Improving the fit of a nanobody to a cyanobacterial transposase

The target is a transposase from Cyanophyceae, or possibly a single domain of it, and the binder is a nanobody (VHH). All structures and outcomes here are model predictions, untested by experiment.

Target sequence: MSEATLSISITELIPMLTAIAERNWEKFKEVEKQFVTKHGVEAWEEFFAFRLKPALDKDSDRWLLIQWCSQGIKSIKTVA

Starting nanobody: QVQLVESGGGMVQPGGSLRLSCAASGFISDFSYLSWVRRAPGKGPEWVSVISLLDGLTSYADSVEGRFTISRDNAKNTLYLQMNSLKPEDTALYYCARILFTSLYGRFDYWGQGTQVTVSS

Co-folded model of the target and the binder:
């Protein structure tokens, strides 16, 4: 784990956990976009897998999965 | 390059069971999710189930909860959907898809060709 990753986890984790606790998908997307803009998509994948996901209770983790699956389906609704 | 190939569909009577398979070739990151999606005649796609490749967490649509079980082989290249207590409304083309840990763009970036499930007398 790099020094930069450690610094990122404290500052960035709280806003994401807050959005998830509020069940606020639009806020979560906004915070994710800001993270990726600042740190890149590779950093996001690592941060999500090793910092954010382990900090979620099962209900919150499942809620997030449902949002990803549901929103992804809406964006592909016109494909066969 | 990732390819997903579904199989195991067929005709079955109401109350019956089927097990669908999804064979994956190519590299799939442990940061990915694999999902089953279905499309009934004349309807848009409906999400069915998802499994995390990182920790195995699963989730199901309400319409299939308690009847369908998603699982992954220990070899990690095959996804399954065990479908029990099948109903006529489960008739659909079933797809296996990969989902990435992001909300920013095309989250369903790989799809199989689908396998047909028909529940009829």
């Amino acid at each position: 784990m790099s020094e930069a990753t450690l610094s990122i986890s404290i500052t960035e984790l709280i806003p994401m956990l807050t959005a998830i606790a509020e069940r606020n998908w639009e806020k979560f997307k906004e915070v994710e976009k800001q993270f990726v803009t600042k740190h890149g998509v590779e950093a996001w994948e690592e941060f999500f897998a090793f910092r954010l996901k382990p900090a979620l209770d099962k209900d919150s983790d499942r809620w997030l999965l449902i949002q990803w699956c549901s929103q992804g389906i809406k964006s592909i609704k016109t494909v066969a | 390059q990732v390819q997903l190939v579904e199989s195991g569909g067929g005709m079955v009577q109401p109350g019956g069971s089927l097990r669908l398979s999804c064979a994956a070739s190519g590299f799939i990151s442990d940061f990915s999710y694999l999902s089953w999606v279905r499309r009934a005649p004349g309807k848009g796609p409906e999400w069915v189930s998802v499994i995390s490749l990182l920790d195995g967490l699963t989730s199901y649509a309400d319409s299939v909860e308690g009847r369908f079980t998603i699982s992954r082989d220990n070899a990690k290249n095959t996804l399954y959907l065990q479908m029990n207590s099948l109903k006529p409304e489960d008739t659909a083309l079933y797809y296996c898809a990969r989902i990435l840990f992001t909300s920013l763009y095309g989250r369903f970036d790989y799809w199989g060709q689908g396998t047909q499930v028909t529940v009829s007398s």

Numbering runs sequentially along each chain and follows no antibody scheme. Residues belong to the binder unless marked as the target's.

The starting design lies across a mostly helical surface. In CDR1, F31 rests on target E45, A49 and F50, and Y33 on target L65 and W68. In CDR2, L54 and D55 meet target K53, D55 through a salt bridge, while L57 lies against target D61, R62 and L65. In CDR3, F101 touches target F48 and W68, T102 and S103 hydrogen-bond to target E32, and F108 covers target G72 and I73. Framework residues V37, P45, W47 and W111 add nonpolar contacts.

Each mutant is built from and compared with the reference, meaning the best design so far. The starting design is the first reference.

1. Flag on L54I+F101V: no clear change in predicted affinity. I54 keeps target K53 but loses target A49. V101 preserves the backbone hydrogen bond to target W44 and still reaches target F48 and W68, which suggests these contacts need no aromatic ring. The reference stays.

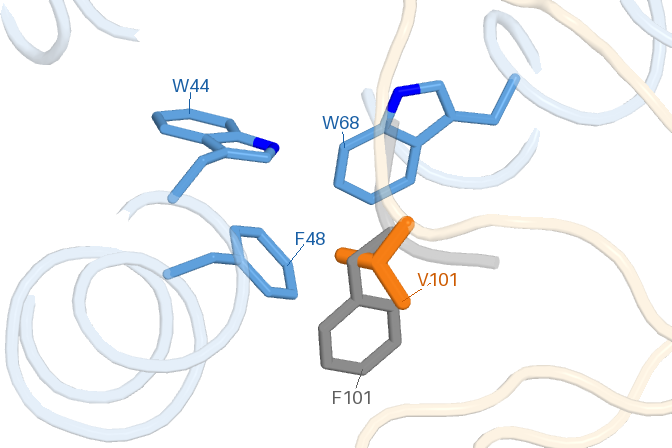
F101V beside target W44, F48 and W68, with the old side chain gray, the new one orange and target residues blue. Here and below, any dashes link polar atoms that lie close in one sampled model; the description keeps to bonds found in a majority of the models.

2. With S52T+L54D+F108R, the binder is predicted to underperform the reference. No reliable bound structure emerges, so the new contacts are unknown. S52 only grazes the target, but L54 and F108 both rest against it, and replacing these nonpolar side chains with charged ones may be costly.

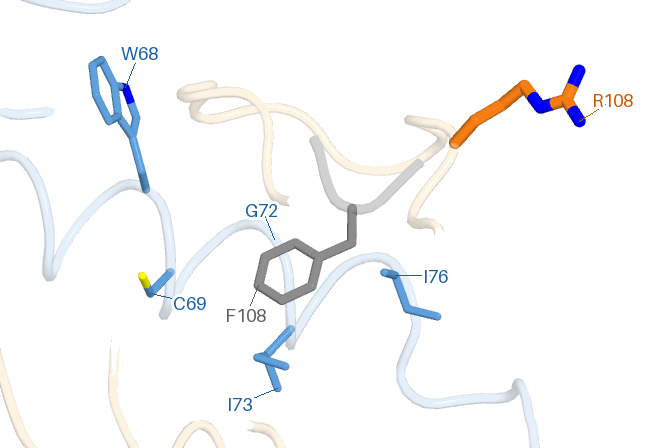
F108R, laid onto the earlier design's pose, near target C69, G72, I73 and I76.

3. L54Y+T102F is expected to be detrimental to binding, relative to the reference. The model cannot place this mutant with confidence. Phenylalanine lacks the hydroxyl that T102 offers target E32, a plausible cost, although the bulkier Y54 could also contribute.

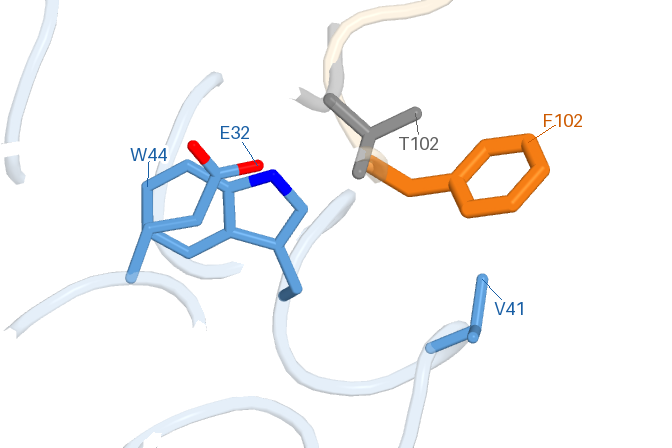
T102F near target E32, V41 and W44.

4. F101A+R107Q on the binder: predicted binding is up against the reference. Even alanine retains the contacts with target W44, F48 and W68. Q107 settles on target Q71 and G72, giving up the arginine's contacts with target W68, to which T102 gains a backbone hydrogen bond. Smaller side chains may let CDR3 seat better, though neither substitution is tested alone. Both are carried forward.

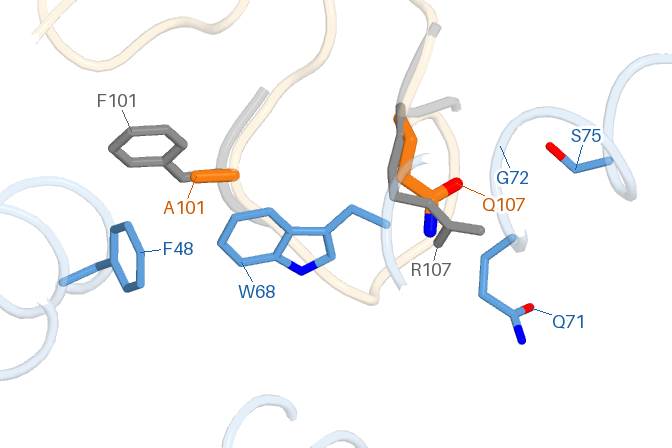
F101A+R107Q with target F48, W68, Q71 and G72.

5. Flag on F31I+S52I: a large predicted affinity loss. The binding geometry becomes uncertain. In the reference, F31 spreads over target E45, E46, A49 and F50, a patch that a branched isoleucine may cover poorly. I52 also adds bulk where serine only brushes target K53.

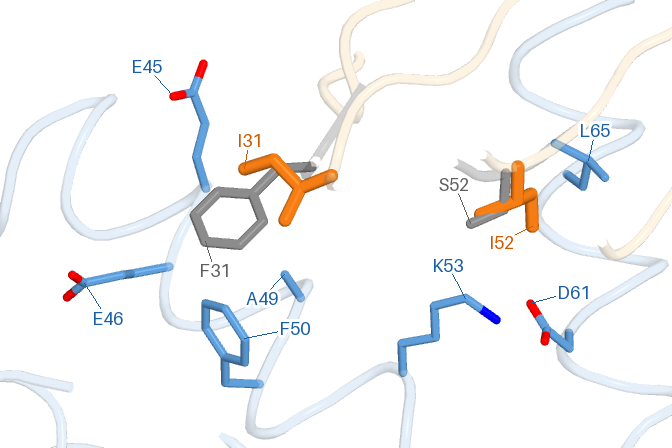
F31I+S52I with target E45, E46, A49, F50 and K53.

6. With D30S+A101L+Q107E, the binder falls below the reference in modelled binding. Position 30 makes no lasting contact either way. L101 reaches target E45 but loses the backbone bond to target W44, and T102 loses its own to target W68. E107 lets go of target Q71 and G72. Together these changes suggest a less well seated CDR3.

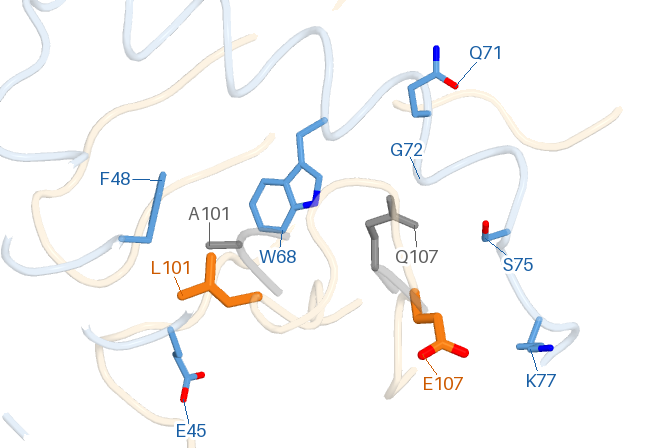
A101L+Q107E with target E45, F48, W68, Q71 and G72.

7. L57I+T102Y is expected to be strongly detrimental to binding. There is no dependable complex to inspect. As in mutant 3, a ring replaces the small threonine that bonds to target E32, so crowding is a reasonable guess, but the effect of I57 cannot be separated out.

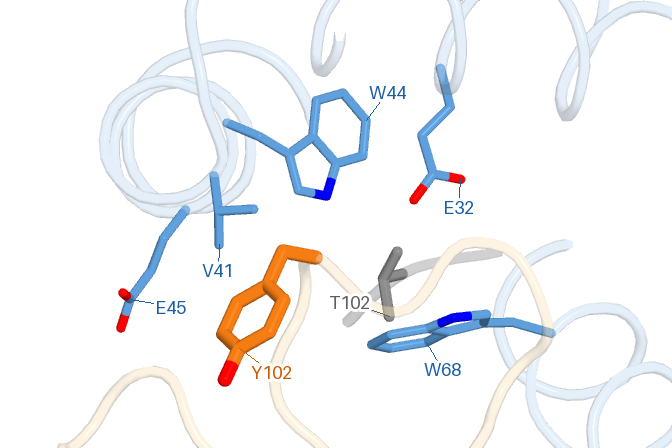
T102Y near target E32, V41, W44 and W68.

8. F31L+L57E on the binder: computed binding is down against the reference. L31 loses target A49. E57 trades the leucine's packing for a salt bridge to target K53, but sits near the like charge of target D61, and L54 and D55 stop packing against that lysine. New bonds from binder Y60 and D62 to target R62 apparently do not compensate.

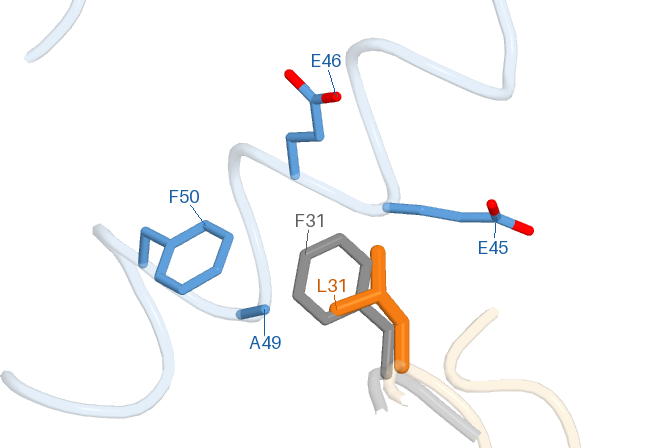
F31L with target E45, E46, A49 and F50.

9. Flag on L57S+Q107L: a large loss in predicted affinity. S57 leaves target D61, R62 and L65, and L54 and D55 again loosen from target K53, while binder Y60 and D62 engage target R62. L107 exchanges target Q71 for target W68. Either loop could be responsible.

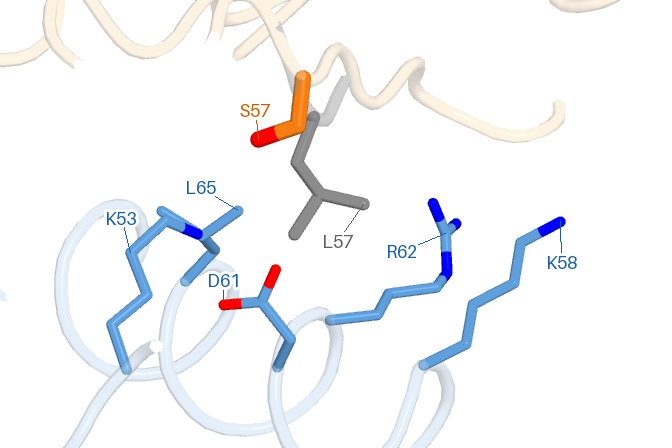
L57S with target K53, K58, D61, R62 and L65.

10. With F31Y+V50Y, the binder is predicted to underperform the reference by a wide margin. Y31 loses target E46 and F50, and Y50 loses target C69. The framework also sheds contacts with target C69, I73 and I76, as though the larger residue at position 50 props that side of the interface open.

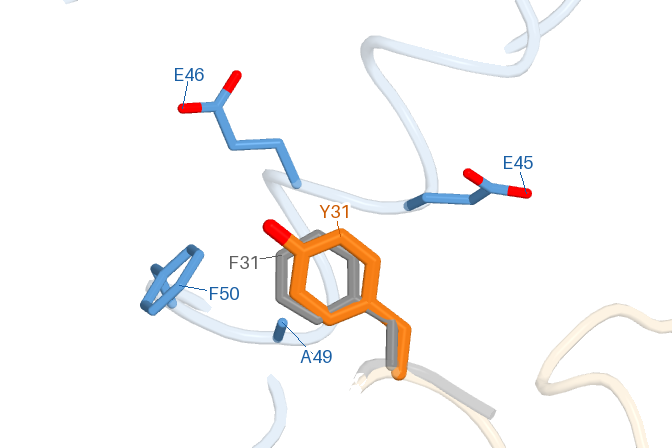
F31Y with target E45, E46, A49 and F50.

11. L54I+D55W is expected to weaken binding greatly. No trustworthy pose is found. Because L54I is tolerated in mutant 1, suspicion falls on W55, which is bulky and cannot form the aspartate's salt bridge to target K53.

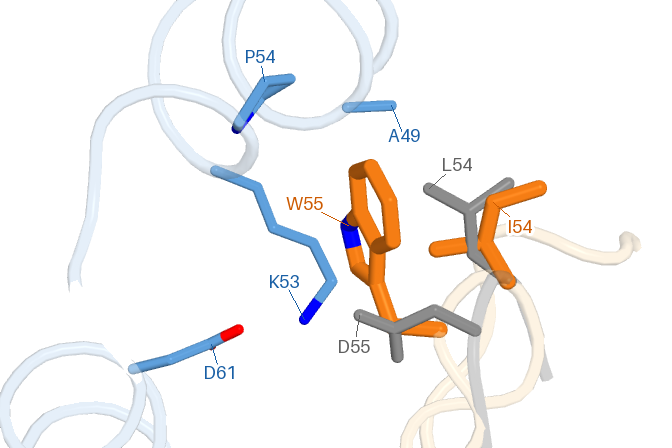
L54I+D55W, laid onto the earlier design's pose, near target A49, K53, P54 and D61.

12. I99Y+A101W on the binder: predicted binding is sharply down. The model settles on no convincing arrangement. I99 only skims target C69, and A101 already touches target F48 and W68, so two large rings may overfill the space under CDR3.

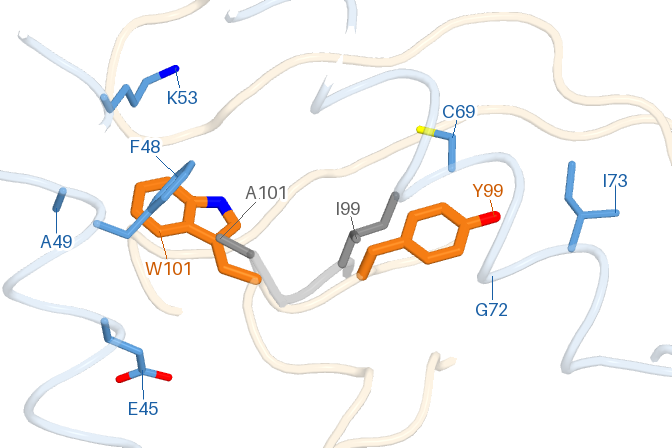
I99Y+A101W with target E45, F48, A49, C69 and I73.

13. Flag on L57S+A101L+Q107G: a predicted affinity loss. This time L101 keeps the alanine's contacts, backbone bond included. S57 and G107 barely reach the target, however, and Y33 parts from target W68. Thinner packing across the loops is a plausible cause.

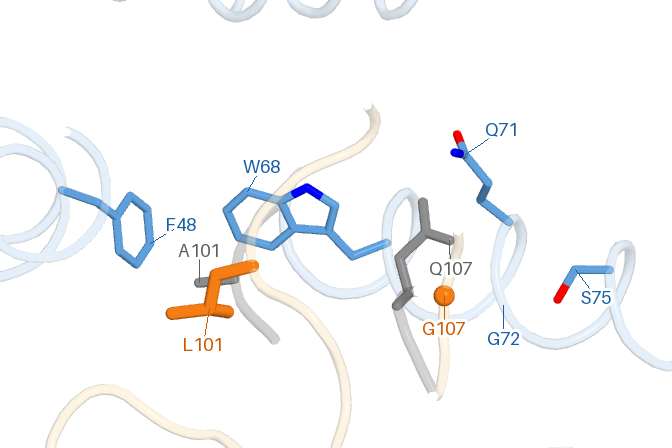
A101L+Q107G with target F48, W68, Q71 and G72.

14. With L100R+F108Y, the binder is predicted to outperform the reference. Where L100 has no stable partner, R100 forms a salt bridge with target E45. Y108 preserves the ring's packing and adds a hydrogen bond to the backbone of target C69, which I99 now touches too. These gains seem to outweigh small packing losses at W47 and L57. Both substitutions enter the reference.

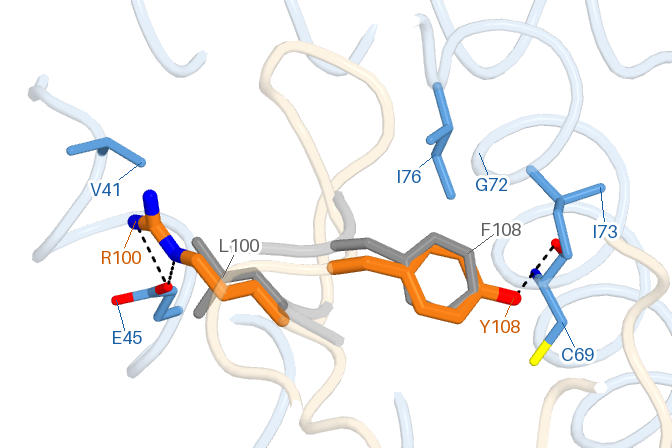
L100R+F108Y with target E45, C69, G72, I73 and I76.

15. S52T+R100S is expected to be detrimental to binding. S100 makes a backbone hydrogen bond to target W68 but forfeits the salt bridge to target E45. T52 reaches target L65, while L54 and D55 lose their packing around target K53. The cost may lie in the missing charge, the disturbed CDR2, or both.

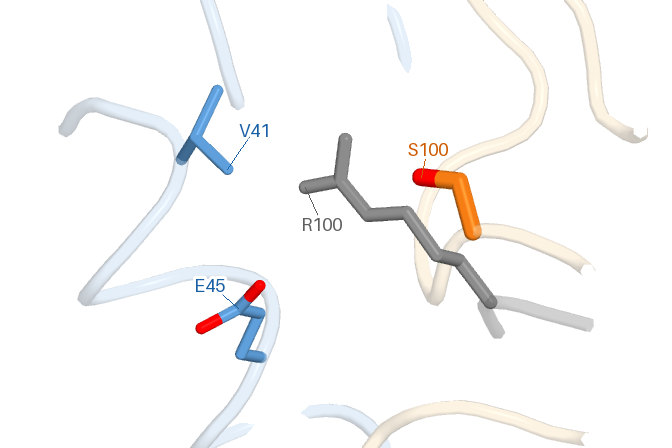
R100S near target V41 and E45.

16. D30R+I99L+Y105G on the binder: predicted binding is sharply up. L99 touches target W68 as well as target C69, S103 gains a hydrogen bond to that tryptophan, and W47 regains target I73. R30 only grazes target F50, and G105 gives up the tyrosine's contact with target V41. A closer CDR3 fit may help, but the contacts do not fully explain so large a gain. All three substitutions are carried forward.

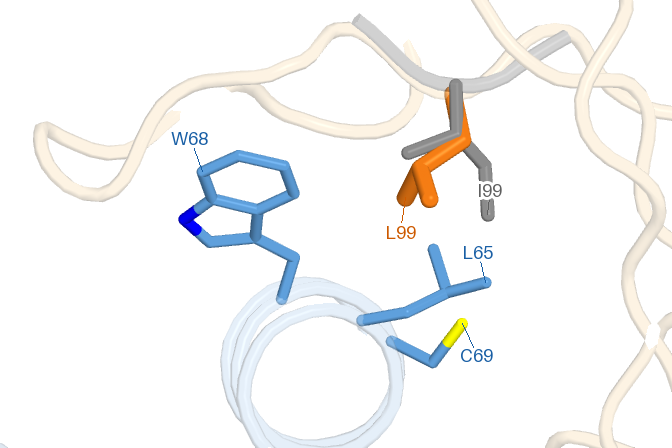
I99L with target L65, W68 and C69.

17. Flag on S52E+L57Q+Q107I: a large predicted affinity loss. E52 forms a salt bridge with target K53 but lies near the acidic target D61. Q57 makes no lasting contact, and L54 loses target A49 and K53. I107 shifts from target Q71 to target W68, echoing the leucine in mutant 9.

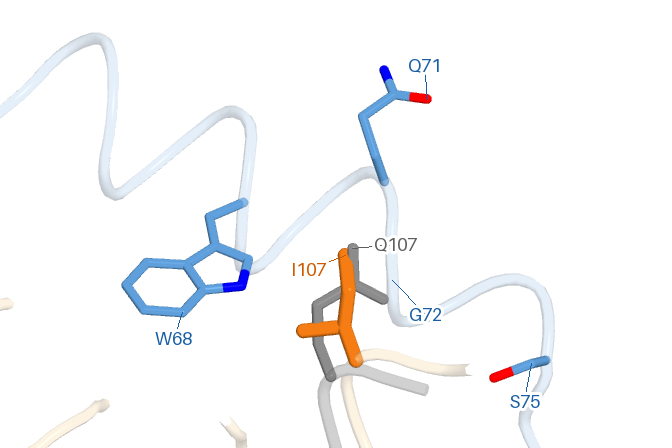
Q107I with target W68, Q71, G72 and S75.

18. With L57S+Y108F, the binder is predicted to perform like the reference, which is retained. S57 loses the leucine's packing and F108 the hydrogen bond to target C69, perhaps offset by bonds from binder Y60 and D62 to target R62. Neither L57 nor the Y108 hydroxyl therefore looks essential here, which hints that the other substitutions matter in mutants 9 and 13.

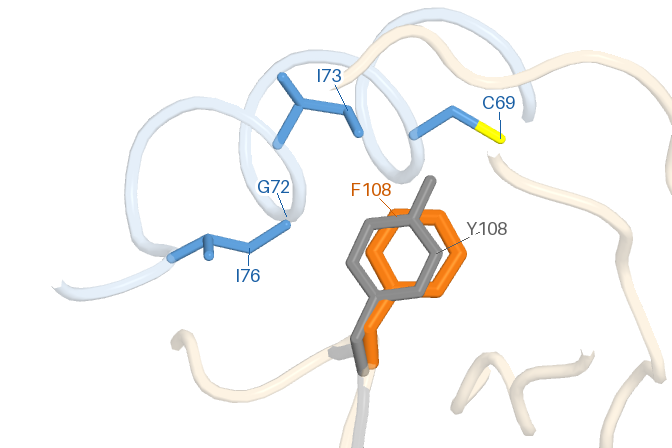
Y108F with target C69, G72, I73 and I76.

19. Y33I+A101I+S103Y is expected to weaken binding relative to the reference. I33 loses target W68, while I101 keeps the alanine's contacts. Y103 abandons the serine's packing on target W25, F28 and K29, and both it and T102 lose their hydrogen bonds to target E32 and W68. That broken network is the likeliest explanation.

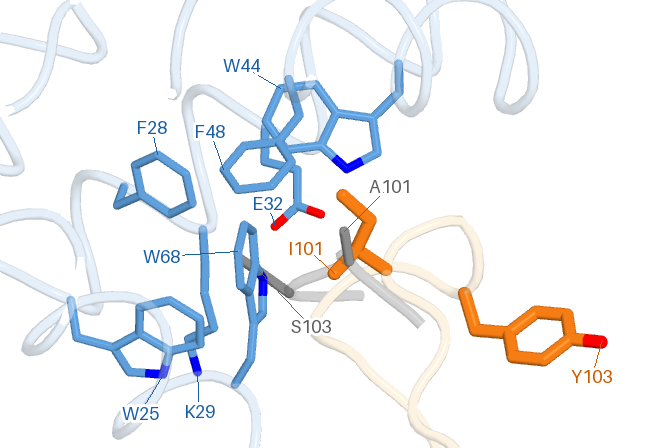
A101I+S103Y with target W25, F28, K29, E32, F48 and W68.

The best design overall is mutant 16, which carries D30R+I99L+L100R+F101A+Y105G+R107Q+F108Y. It is predicted to bind far better than the starting design, and its interface is modelled with confidence.

Final nanobody: QVQLVESGGGMVQPGGSLRLSCAASGFISRFSYLSWVRRAPGKGPEWVSVISLLDGLTSYADSVEGRFTISRDNAKNTLYLQMNSLKPEDTALYYCARLRATSLGGQYDYWGQGTQVTVSS

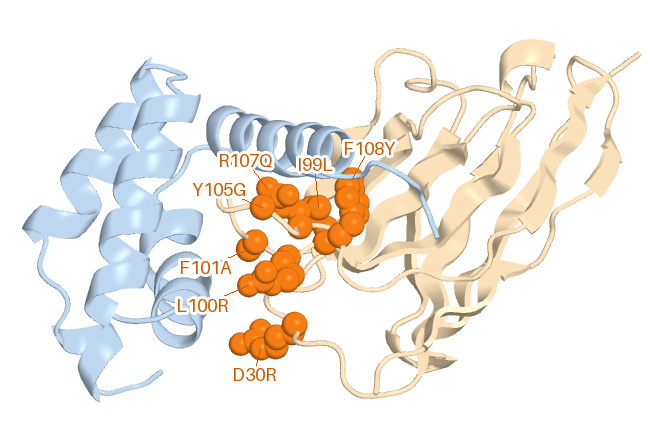
The final complex, with the target pale blue, the binder pale orange and the side chains that differ from the start as orange spheres.

The predictions favor a compact CDR3 fitted around target W68. Leucine suits position 99, and alanine is enough at 101 to reach target F48 and W68. Small hydroxyl-bearing residues at 102 and 103 supply hydrogen bonds to target E32. Glutamine is the preferred residue at 107, against target Q71 and G72, and either tyrosine or phenylalanine at 108 covers target G72 and I73. R30, R100 and G105 arrive in improved mutants, but their own contributions are unresolved, and the R100 salt bridge is not a steady feature of the final complex.

Outside CDR3, the models favor keeping F31 on target A49 and F50, Y33 on target L65 and W68, and a small nonpolar V50 beside the framework contacts with target C69, I73 and I76. Target K53 is best served by a nonpolar residue at 54 and aspartate at 55, while position 57 can tolerate serine in at least one setting.

Because every mutant combines substitutions, what to avoid is inferred from patterns. The predictions disfavor rings at 102 or 103, added bulk at 50, 52 or 55, branched nonpolar residues at 107, and new acidic side chains in CDR2 near target D61, even when they gain a salt bridge to target K53.